# Fitting a Helical Minibinder to a DUF951 Loop

A valine sits in a loop of the DUF951 domain-containing protein from Aminiphilus, where two helices of a 78-residue minibinder meet it. Every structure and binding outcome described here is computed, not measured.

Target sequence: MSAKMGYYRNPIEPGTLLELKKKHPCGSRIWEVVRVGVLIRVRCRVCGRCLDMEPLALRSAVLGEAEK

Starting binder: SPMRKRVIRNMENTLDDFKKFRKELKSSPDRKRAKKMAKLAKRQLEILEEEFKDDPVYQEPLEKIKKEAKKVKKILDN

Computed backbone of the complex, before any changes:
């Protein structure tokens, strides 16, 4: 694993708010990390839909942290 | 310590994921998806072992994950 550019490197833990590169169909890019395990579960801040993402895929998709 | 609580919760979630994955493997005909999930789960266990195997605080959680990982491997090897 390595991220030279475009990979989010900070700790990912429940409560972290992330802006992702692609919008959810509801129009929001803001997701909250809700569970960390083999996959990372994120929840759309607007509509509440959850996705389970592979850790590297999530890190590649992050534009940055959002403020709470 | 908040860091220890976070690590233990990650290990508990990882154990639960292995258990869920094992149950899905028993009921799922999709071998390609099963192999992909097994690789992800094995990689997670390797990371946790590499970082925490020498810390006594995490020995019991790690052993539980390893035991469940062996059950998953047995299903995949049949």
């Amino acid at each position: 694993m390595s991220a030279k550019m475009g990979y989010y490197r900070n700790p990912i833990e429940p409560g972290t708010l992330l802006e992702l590169k692609k919008k959810h169909p509801c129009g929001s890019r803001i997701w909250e990390v809700v569970r960390v395990g083999v996959l990372i579960r994120v929840r759309c801040r607007v509509c509440g839909r959850c996705l389970d993402m592979e850790p590297l895929a999530l890190r590649s998709a992050v534009l940055g942290e959002a403020e709470k | 310590s908040p860091m220890r609580k976070r690590v233990i919760r990650n290990m508990e979630n990882t154990l639960d994921d292995f258990k869920k994955f094992r149950k899905e493997l028993k009921s799922s005909p999709d071998r390609k998806r099963a192999k992909k999930m097994a690789k992800l789960a094995k990689r997670q266990l390797e990371i946790l072992e590499e970082e925490f195997k020498d810390d006594p605080v995490y020995q019991e959680p790690l052993e539980k994950i390893k035991k469940e990982a062996k059950k998953v491997k047995k299903i995949l090897d049949n």

That valine is target Val38. From binder helix 1, Asp17 hydrogen-bonds to its backbone and forms a salt bridge with target Arg35, while Asn13 hydrogen-bonds to target Arg35 and Val36. From helix 2, Ala41 and Gln44 lean against the valine. Each variant is compared with the parent sequence, the best design so far. Residues belong to the binder unless marked as the target's.

## Lys36 to Arg, Leu40 to Phe, Gln44 to Gly

The predicted verdict on these helix 2 swaps is strongly destabilizing for binding. In the parent, Lys36 and Leu40 contact target Glu54, and Gln44 covers target Val38. The variant has no reliable docked position. Glycine removes a side chain and tends to loosen helices, though any of the swaps could contribute.

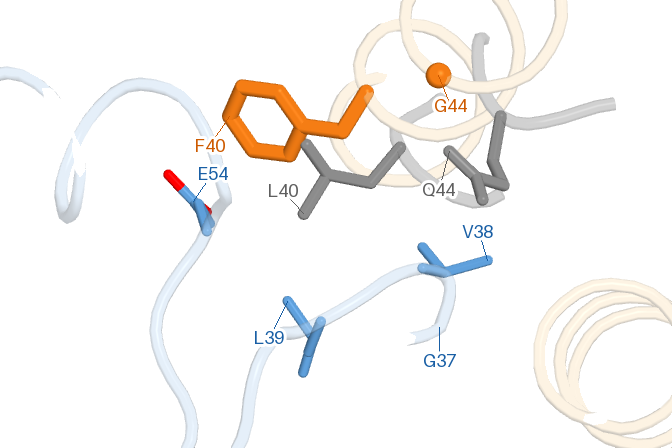
Leu40 to Phe and Gln44 to Gly near target Val38 and Glu54, with old side chains gray, new ones orange and target residues blue. These views use one predicted model apiece and draw its polar contacts as dashes; the description keeps to bonds found in a majority of the models.

## Arg6 to Ile, Asn10 to Gln, Ile47 to Leu

With these swaps, the modelled binder appears to hold more tightly. Ile6 gives up arginine's salt bridge to target Glu13 but still touches it, and joins Met3 and Val7 in new contacts with target Pro11. Gln10 settles against target Val36, while Leu47 makes no lasting contact. Nonpolar packing around the proline ring plausibly outweighs the lost charge pair. This becomes the parent sequence.

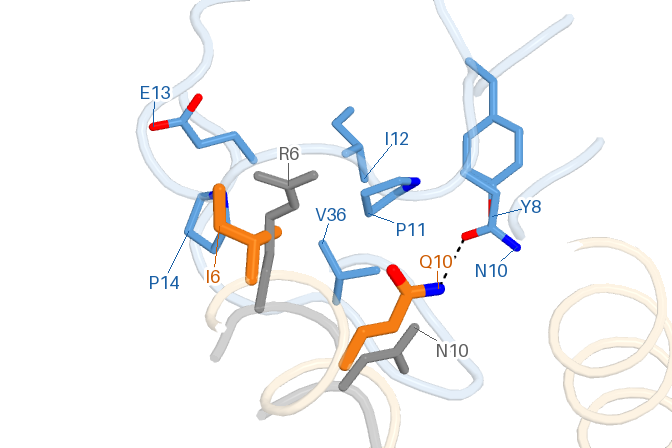
Asn10 to Gln and Arg6 to Ile near target Pro11, Glu13 and Val36.

## Asn13 to Asp, Asp17 to Phe, Leu40 to Trp

The predicted effect on binding is severely detrimental, and no dependable complex forms. Phenylalanine cannot reproduce Asp17's salt bridge or side-chain hydrogen bonding, and aspartate lacks Asn13's amide donor. Either loss, or tryptophan's bulk beside target Glu54, could be responsible.

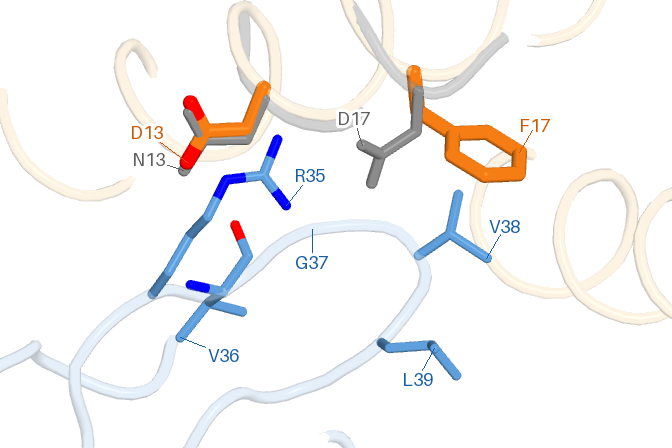
Asp17 to Phe and Asn13 to Asp, laid onto the parent's pose near target Arg35 and Val38.

## Gln10 to Arg, Asp17 to Glu, Arg43 to Glu

Given these swaps, expected binding is greatly diminished. The parent's Gln10 touches target Val36 and its Arg43 touches target Leu56, but the variant's placement is uncertain. Glutamate keeps Asp17's charge, so its extra length may be a problem, although the other swaps cloud that reading.

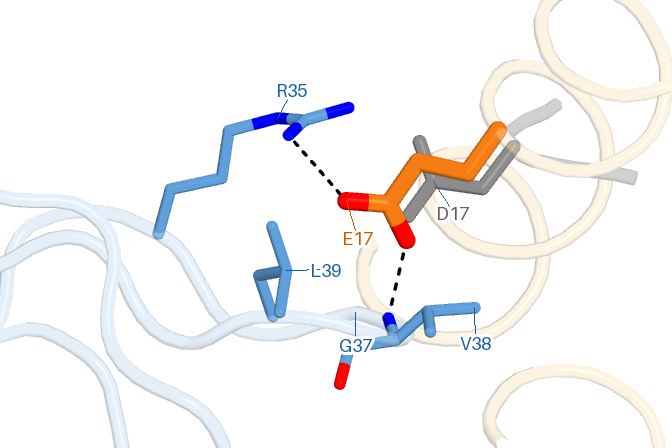
Asp17 to Glu beside target Arg35 and Val38.

## Val7 to Ile, Ala34 to Met

The computed verdict is neutral for binding. Ile7 rests on target Pro11 as valine does, and position 34 has no consistent target partner either way. The parent sequence stays.

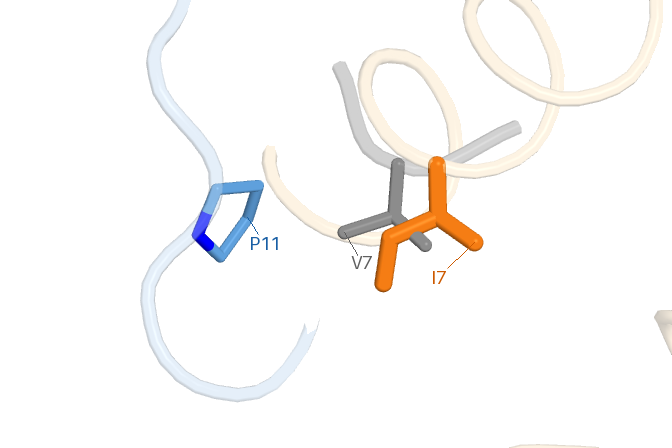
Val7 to Ile beside target Pro11.

## Leu40 to Ile, Phe52 to Leu

With this pair, the binder is predicted to hold about as tightly. Ile40 still meets target Glu54. Target Tyr8 gains contacts with Gln44, Leu47, Leu48 and Leu52, while Phe21 and Ala41 leave target Val38. Gains and losses may cancel, and neither swap is kept.

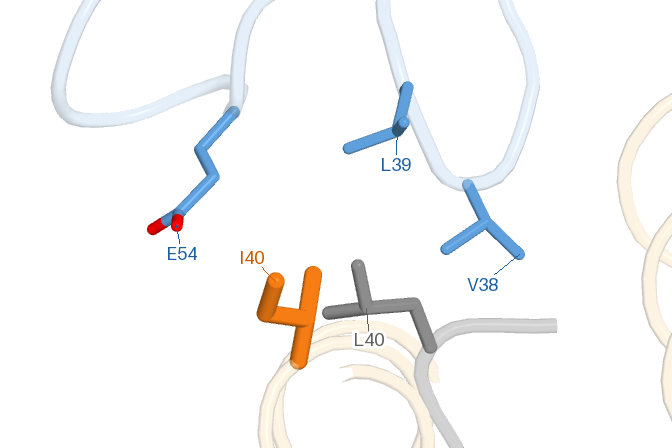
Leu40 to Ile near target Val38, Leu39 and Glu54.

## Met3 to Asn, Leu47 to Phe

The modelled effect on binding is neutral. The binder shifts, positions 3, 6 and 7 lose target Pro11, and Phe47 finds no steady partner. The contacts do not explain why this costs so little. The parent sequence stands.

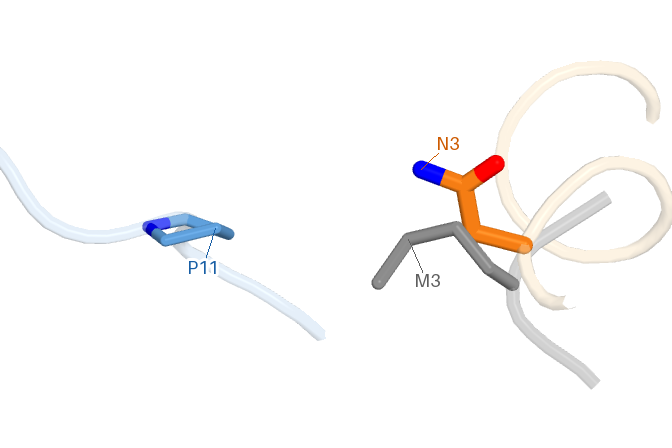
Met3 to Asn near target Pro11.

## Phe21 to Arg, Leu40 to Lys, Leu47 to His

Here binding is expected to fall sharply, and no convincing arrangement emerges. In the parent, Phe21 lies against target Val38 and Leu40 against target Glu54. Placing charges so near the nonpolar valine may be costly.

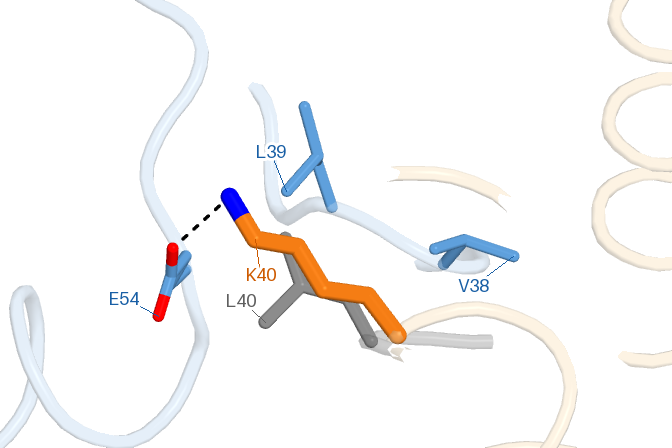
Leu40 to Lys near target Val38 and Glu54.

## Gln10 to Asn, Thr14 to Ile

The predicted verdict is neutral. Asn10 keeps touching target Val36, and Ile14 packs against target Gly37 and Val38, which threonine only grazes. Among other rearrangements, Lys36 loses its salt bridge to target Glu54, perhaps offsetting the gain. Neither swap carries forward.

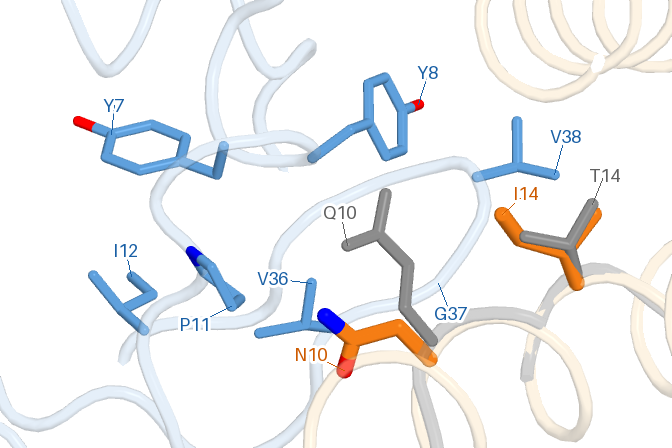
Gln10 to Asn and Thr14 to Ile near target Val36, Gly37 and Val38, with the old binder laid onto the new pose.

## Val7 to Ala, Gln44 to Leu, Leu47 to Phe

With these swaps, the modelled binder appears to hold far less tightly and cannot be placed with confidence. Alanine offers target Pro11 less surface, and leucine cannot make Gln44's side-chain hydrogen bond to the backbone of target Gly37. Neither change is isolated as the cause.

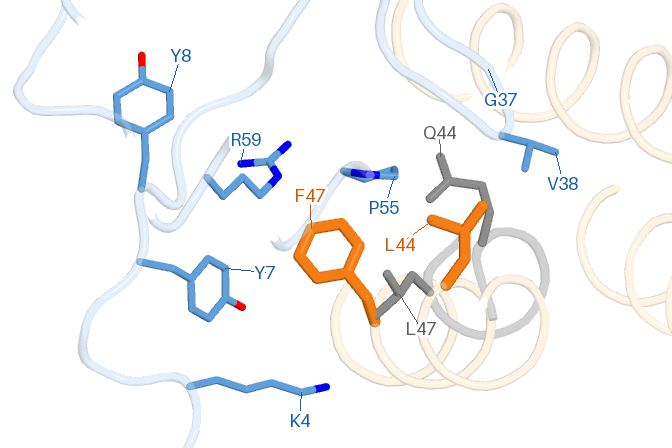
Gln44 to Leu and Leu47 to Phe near target Tyr7, Gly37 and Val38.

## Met3 to Trp, Arg43 to Leu, Gln44 to Asn

The computed effect on binding is neutral, so the parent remains. Trp3 keeps contact with target Pro11, while Leu43 lets go of target Leu56. Asn44 stays against target Val38 without the hydrogen bond to target Gly37, suggesting that bond is dispensable.

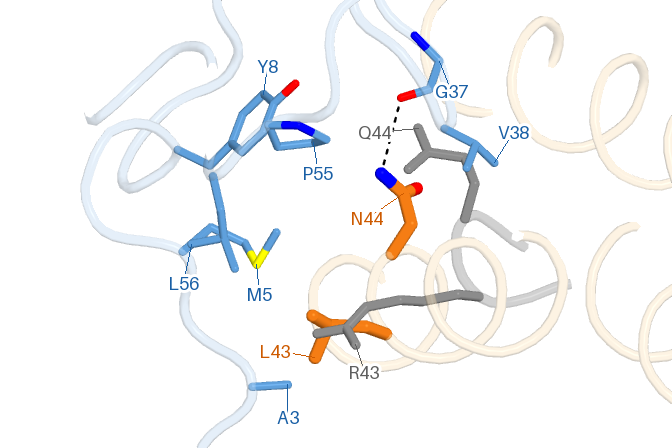
Gln44 to Asn and Arg43 to Leu near target Gly37, Val38 and Leu56.

## Asn13 to Glu, Leu40 to Lys

Given this pair, expected binding is much diminished, with no trustworthy docking. Glutamate is longer than Asn13 and cannot donate its hydrogen bond to the backbone of target Val36. Lysine, replacing leucine beside target Glu54, may share the blame.

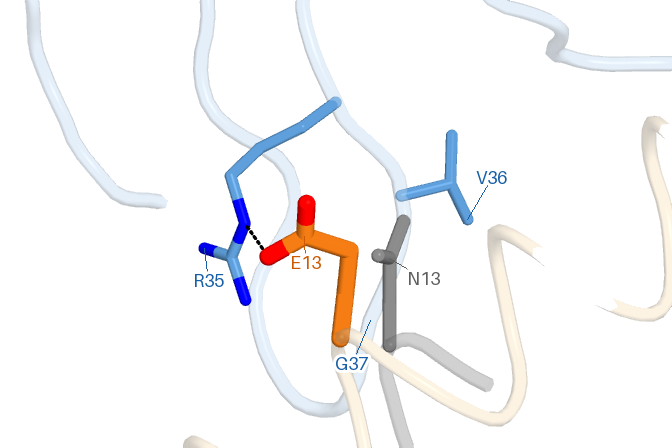
Asn13 to Glu beside target Arg35 and Val36.

## Thr14 to Tyr, Asp17 to Thr, Glu51 to Asn

The predicted verdict is heavily destabilizing for binding, and the complex is unresolved. Thr14 and Glu51 only brush the target in the parent, whereas Asp17 pairs with target Arg35. Losing that charge is a plausible cause, as is crowding by tyrosine.

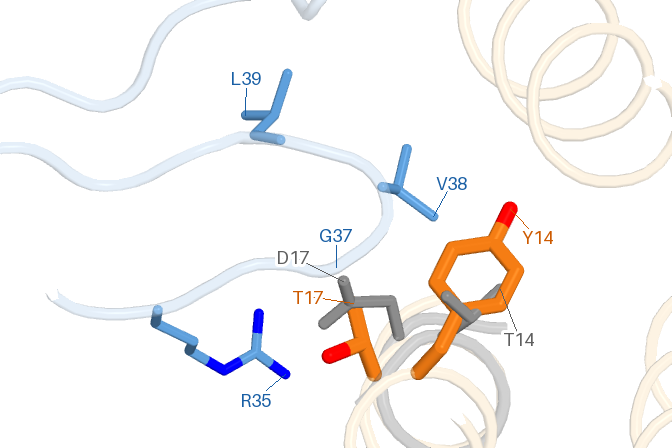
Asp17 to Thr and Thr14 to Tyr, laid onto the parent's pose near target Arg35 and Val38.

## Ala41 to His, Gln44 to Val

With these helix 2 swaps, the binder is predicted to hold far more tightly. Both new side chains touch target Val38, and Phe18 and Leu40 join them as Phe21 withdraws. The hydrogen bond to target Gly37 goes, as does Met37's contact with target Leu39. A snugger, largely nonpolar socket for the valine is a likely explanation, with credit belonging to the pair. This becomes the parent sequence.

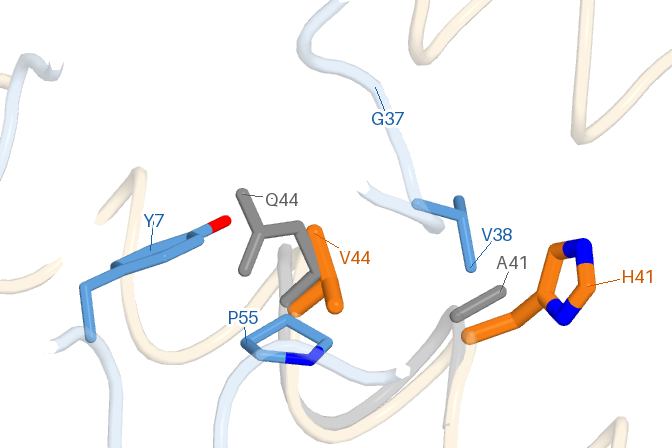
Gln44 to Val and Ala41 to His around target Val38, with the old binder laid onto the new pose.

## Ile6 to Arg, Leu40 to Lys, Val44 to Gln

The modelled effect on binding is strongly detrimental. Arg6 and Lys40 form salt bridges with target Glu13 and Glu54 respectively, and Gln44 still touches target Val38. But the binder shifts, helix 1 loses target Pro11, and position 40 leaves target Val38 and Leu39. Charge pairs seem a poor trade for this packing.

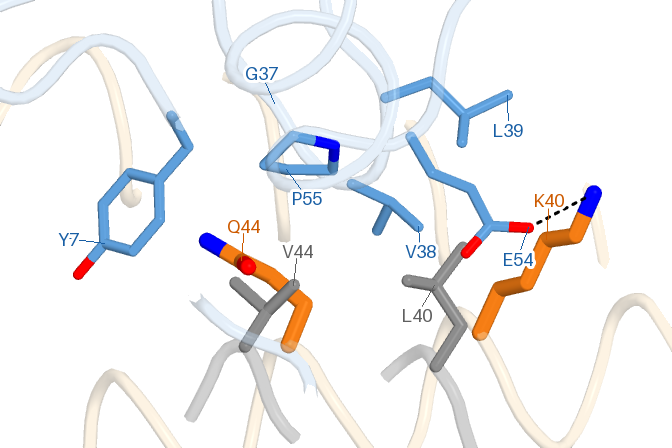
Leu40 to Lys and Val44 to Gln near target Val38, Leu39 and Glu54.

## Val7 to Met, Gln10 to Ser

Given these swaps, expected binding is diminished. Met7 keeps target Pro11 and adds target Tyr8, while Leu47 moves from target Tyr7 to Tyr8. Ser10 loses glutamine's hydrogen bond to target Asn10 and scarcely reaches target Val36, so it may be too short. A new salt bridge from Glu51 to target Arg9 apparently does not compensate.

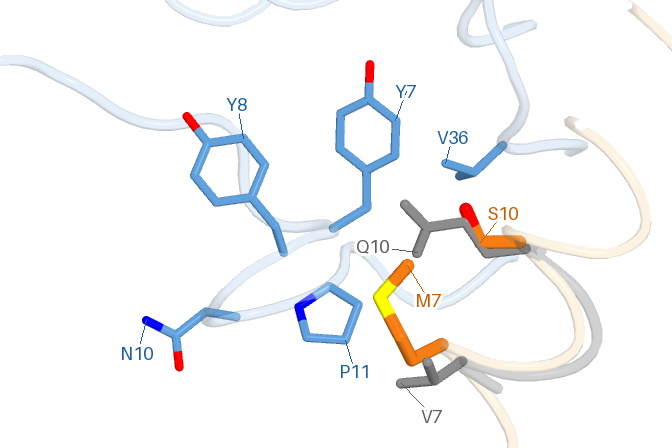
Gln10 to Ser and Val7 to Met near target Tyr8, Asn10, Pro11 and Val36.

## Gln10 to Trp, His41 to Gly

The computed verdict is strongly destabilizing for binding. Trp10 trades the hydrogen bond to target Asn10 for one to target Gly37 and reaches target Ile12. Gly41 hardly meets target Val38, where Phe21 replaces Phe18, and Val7 and Leu47 lose their target contacts. Glycine may hollow out the socket, or tryptophan may disturb the fit.

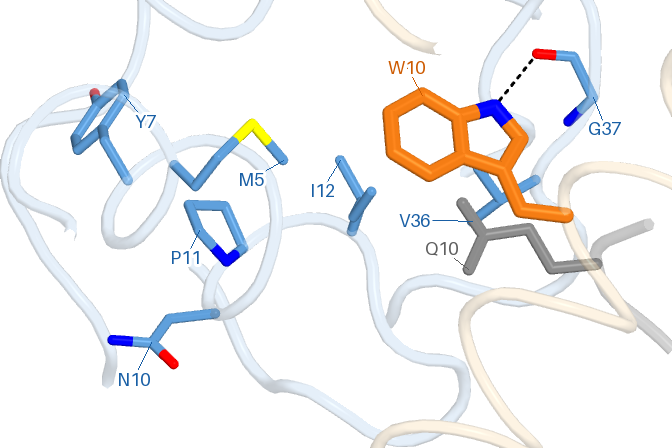
Gln10 to Trp near target Asn10, Ile12, Val36 and Gly37.

## What this target wants from a binder

The best design combines Arg6 to Ile, Asn10 to Gln, Ile47 to Leu, Ala41 to His and Gln44 to Val. Its predicted binding is far better than the starting binder's, though confidence in the modelled interface is moderate.

Final binder: SPMRKIVIRQMENTLDDFKKFRKELKSSPDRKRAKKMAKLHKRVLELLEEEFKDDPVYQEPLEKIKKEAKKVKKILDN

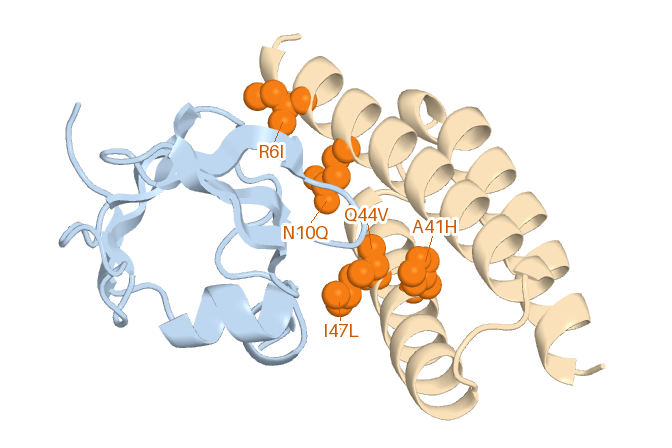
The final complex, with the target pale blue, the binder pale orange and side chains that differ from the start as orange spheres.

The predictions favor enclosing target Val38 with Phe18, Leu40, His41 and Val44. Position 40 suits a medium-sized nonpolar side chain such as leucine or isoleucine. At 44, nonpolar character is no guarantee, since the variant carrying leucine fares poorly.

On helix 1, they favor keeping the short polar side chains of Asn13 and Asp17 against target Arg35 and the neighboring backbone. Every variant altering either loses reliable docking, though always alongside other swaps. An amide suits position 10, beside target Val36. Nonpolar residues at 3, 6 and 7 cover target Pro11, although one variant sheds that contact at little predicted cost.

The predictions argue against glycine at 41 or 44, lysine or large aromatics at 40, and exchanging close packing for salt bridges. Each of these cautions is inferred from swaps made in combination.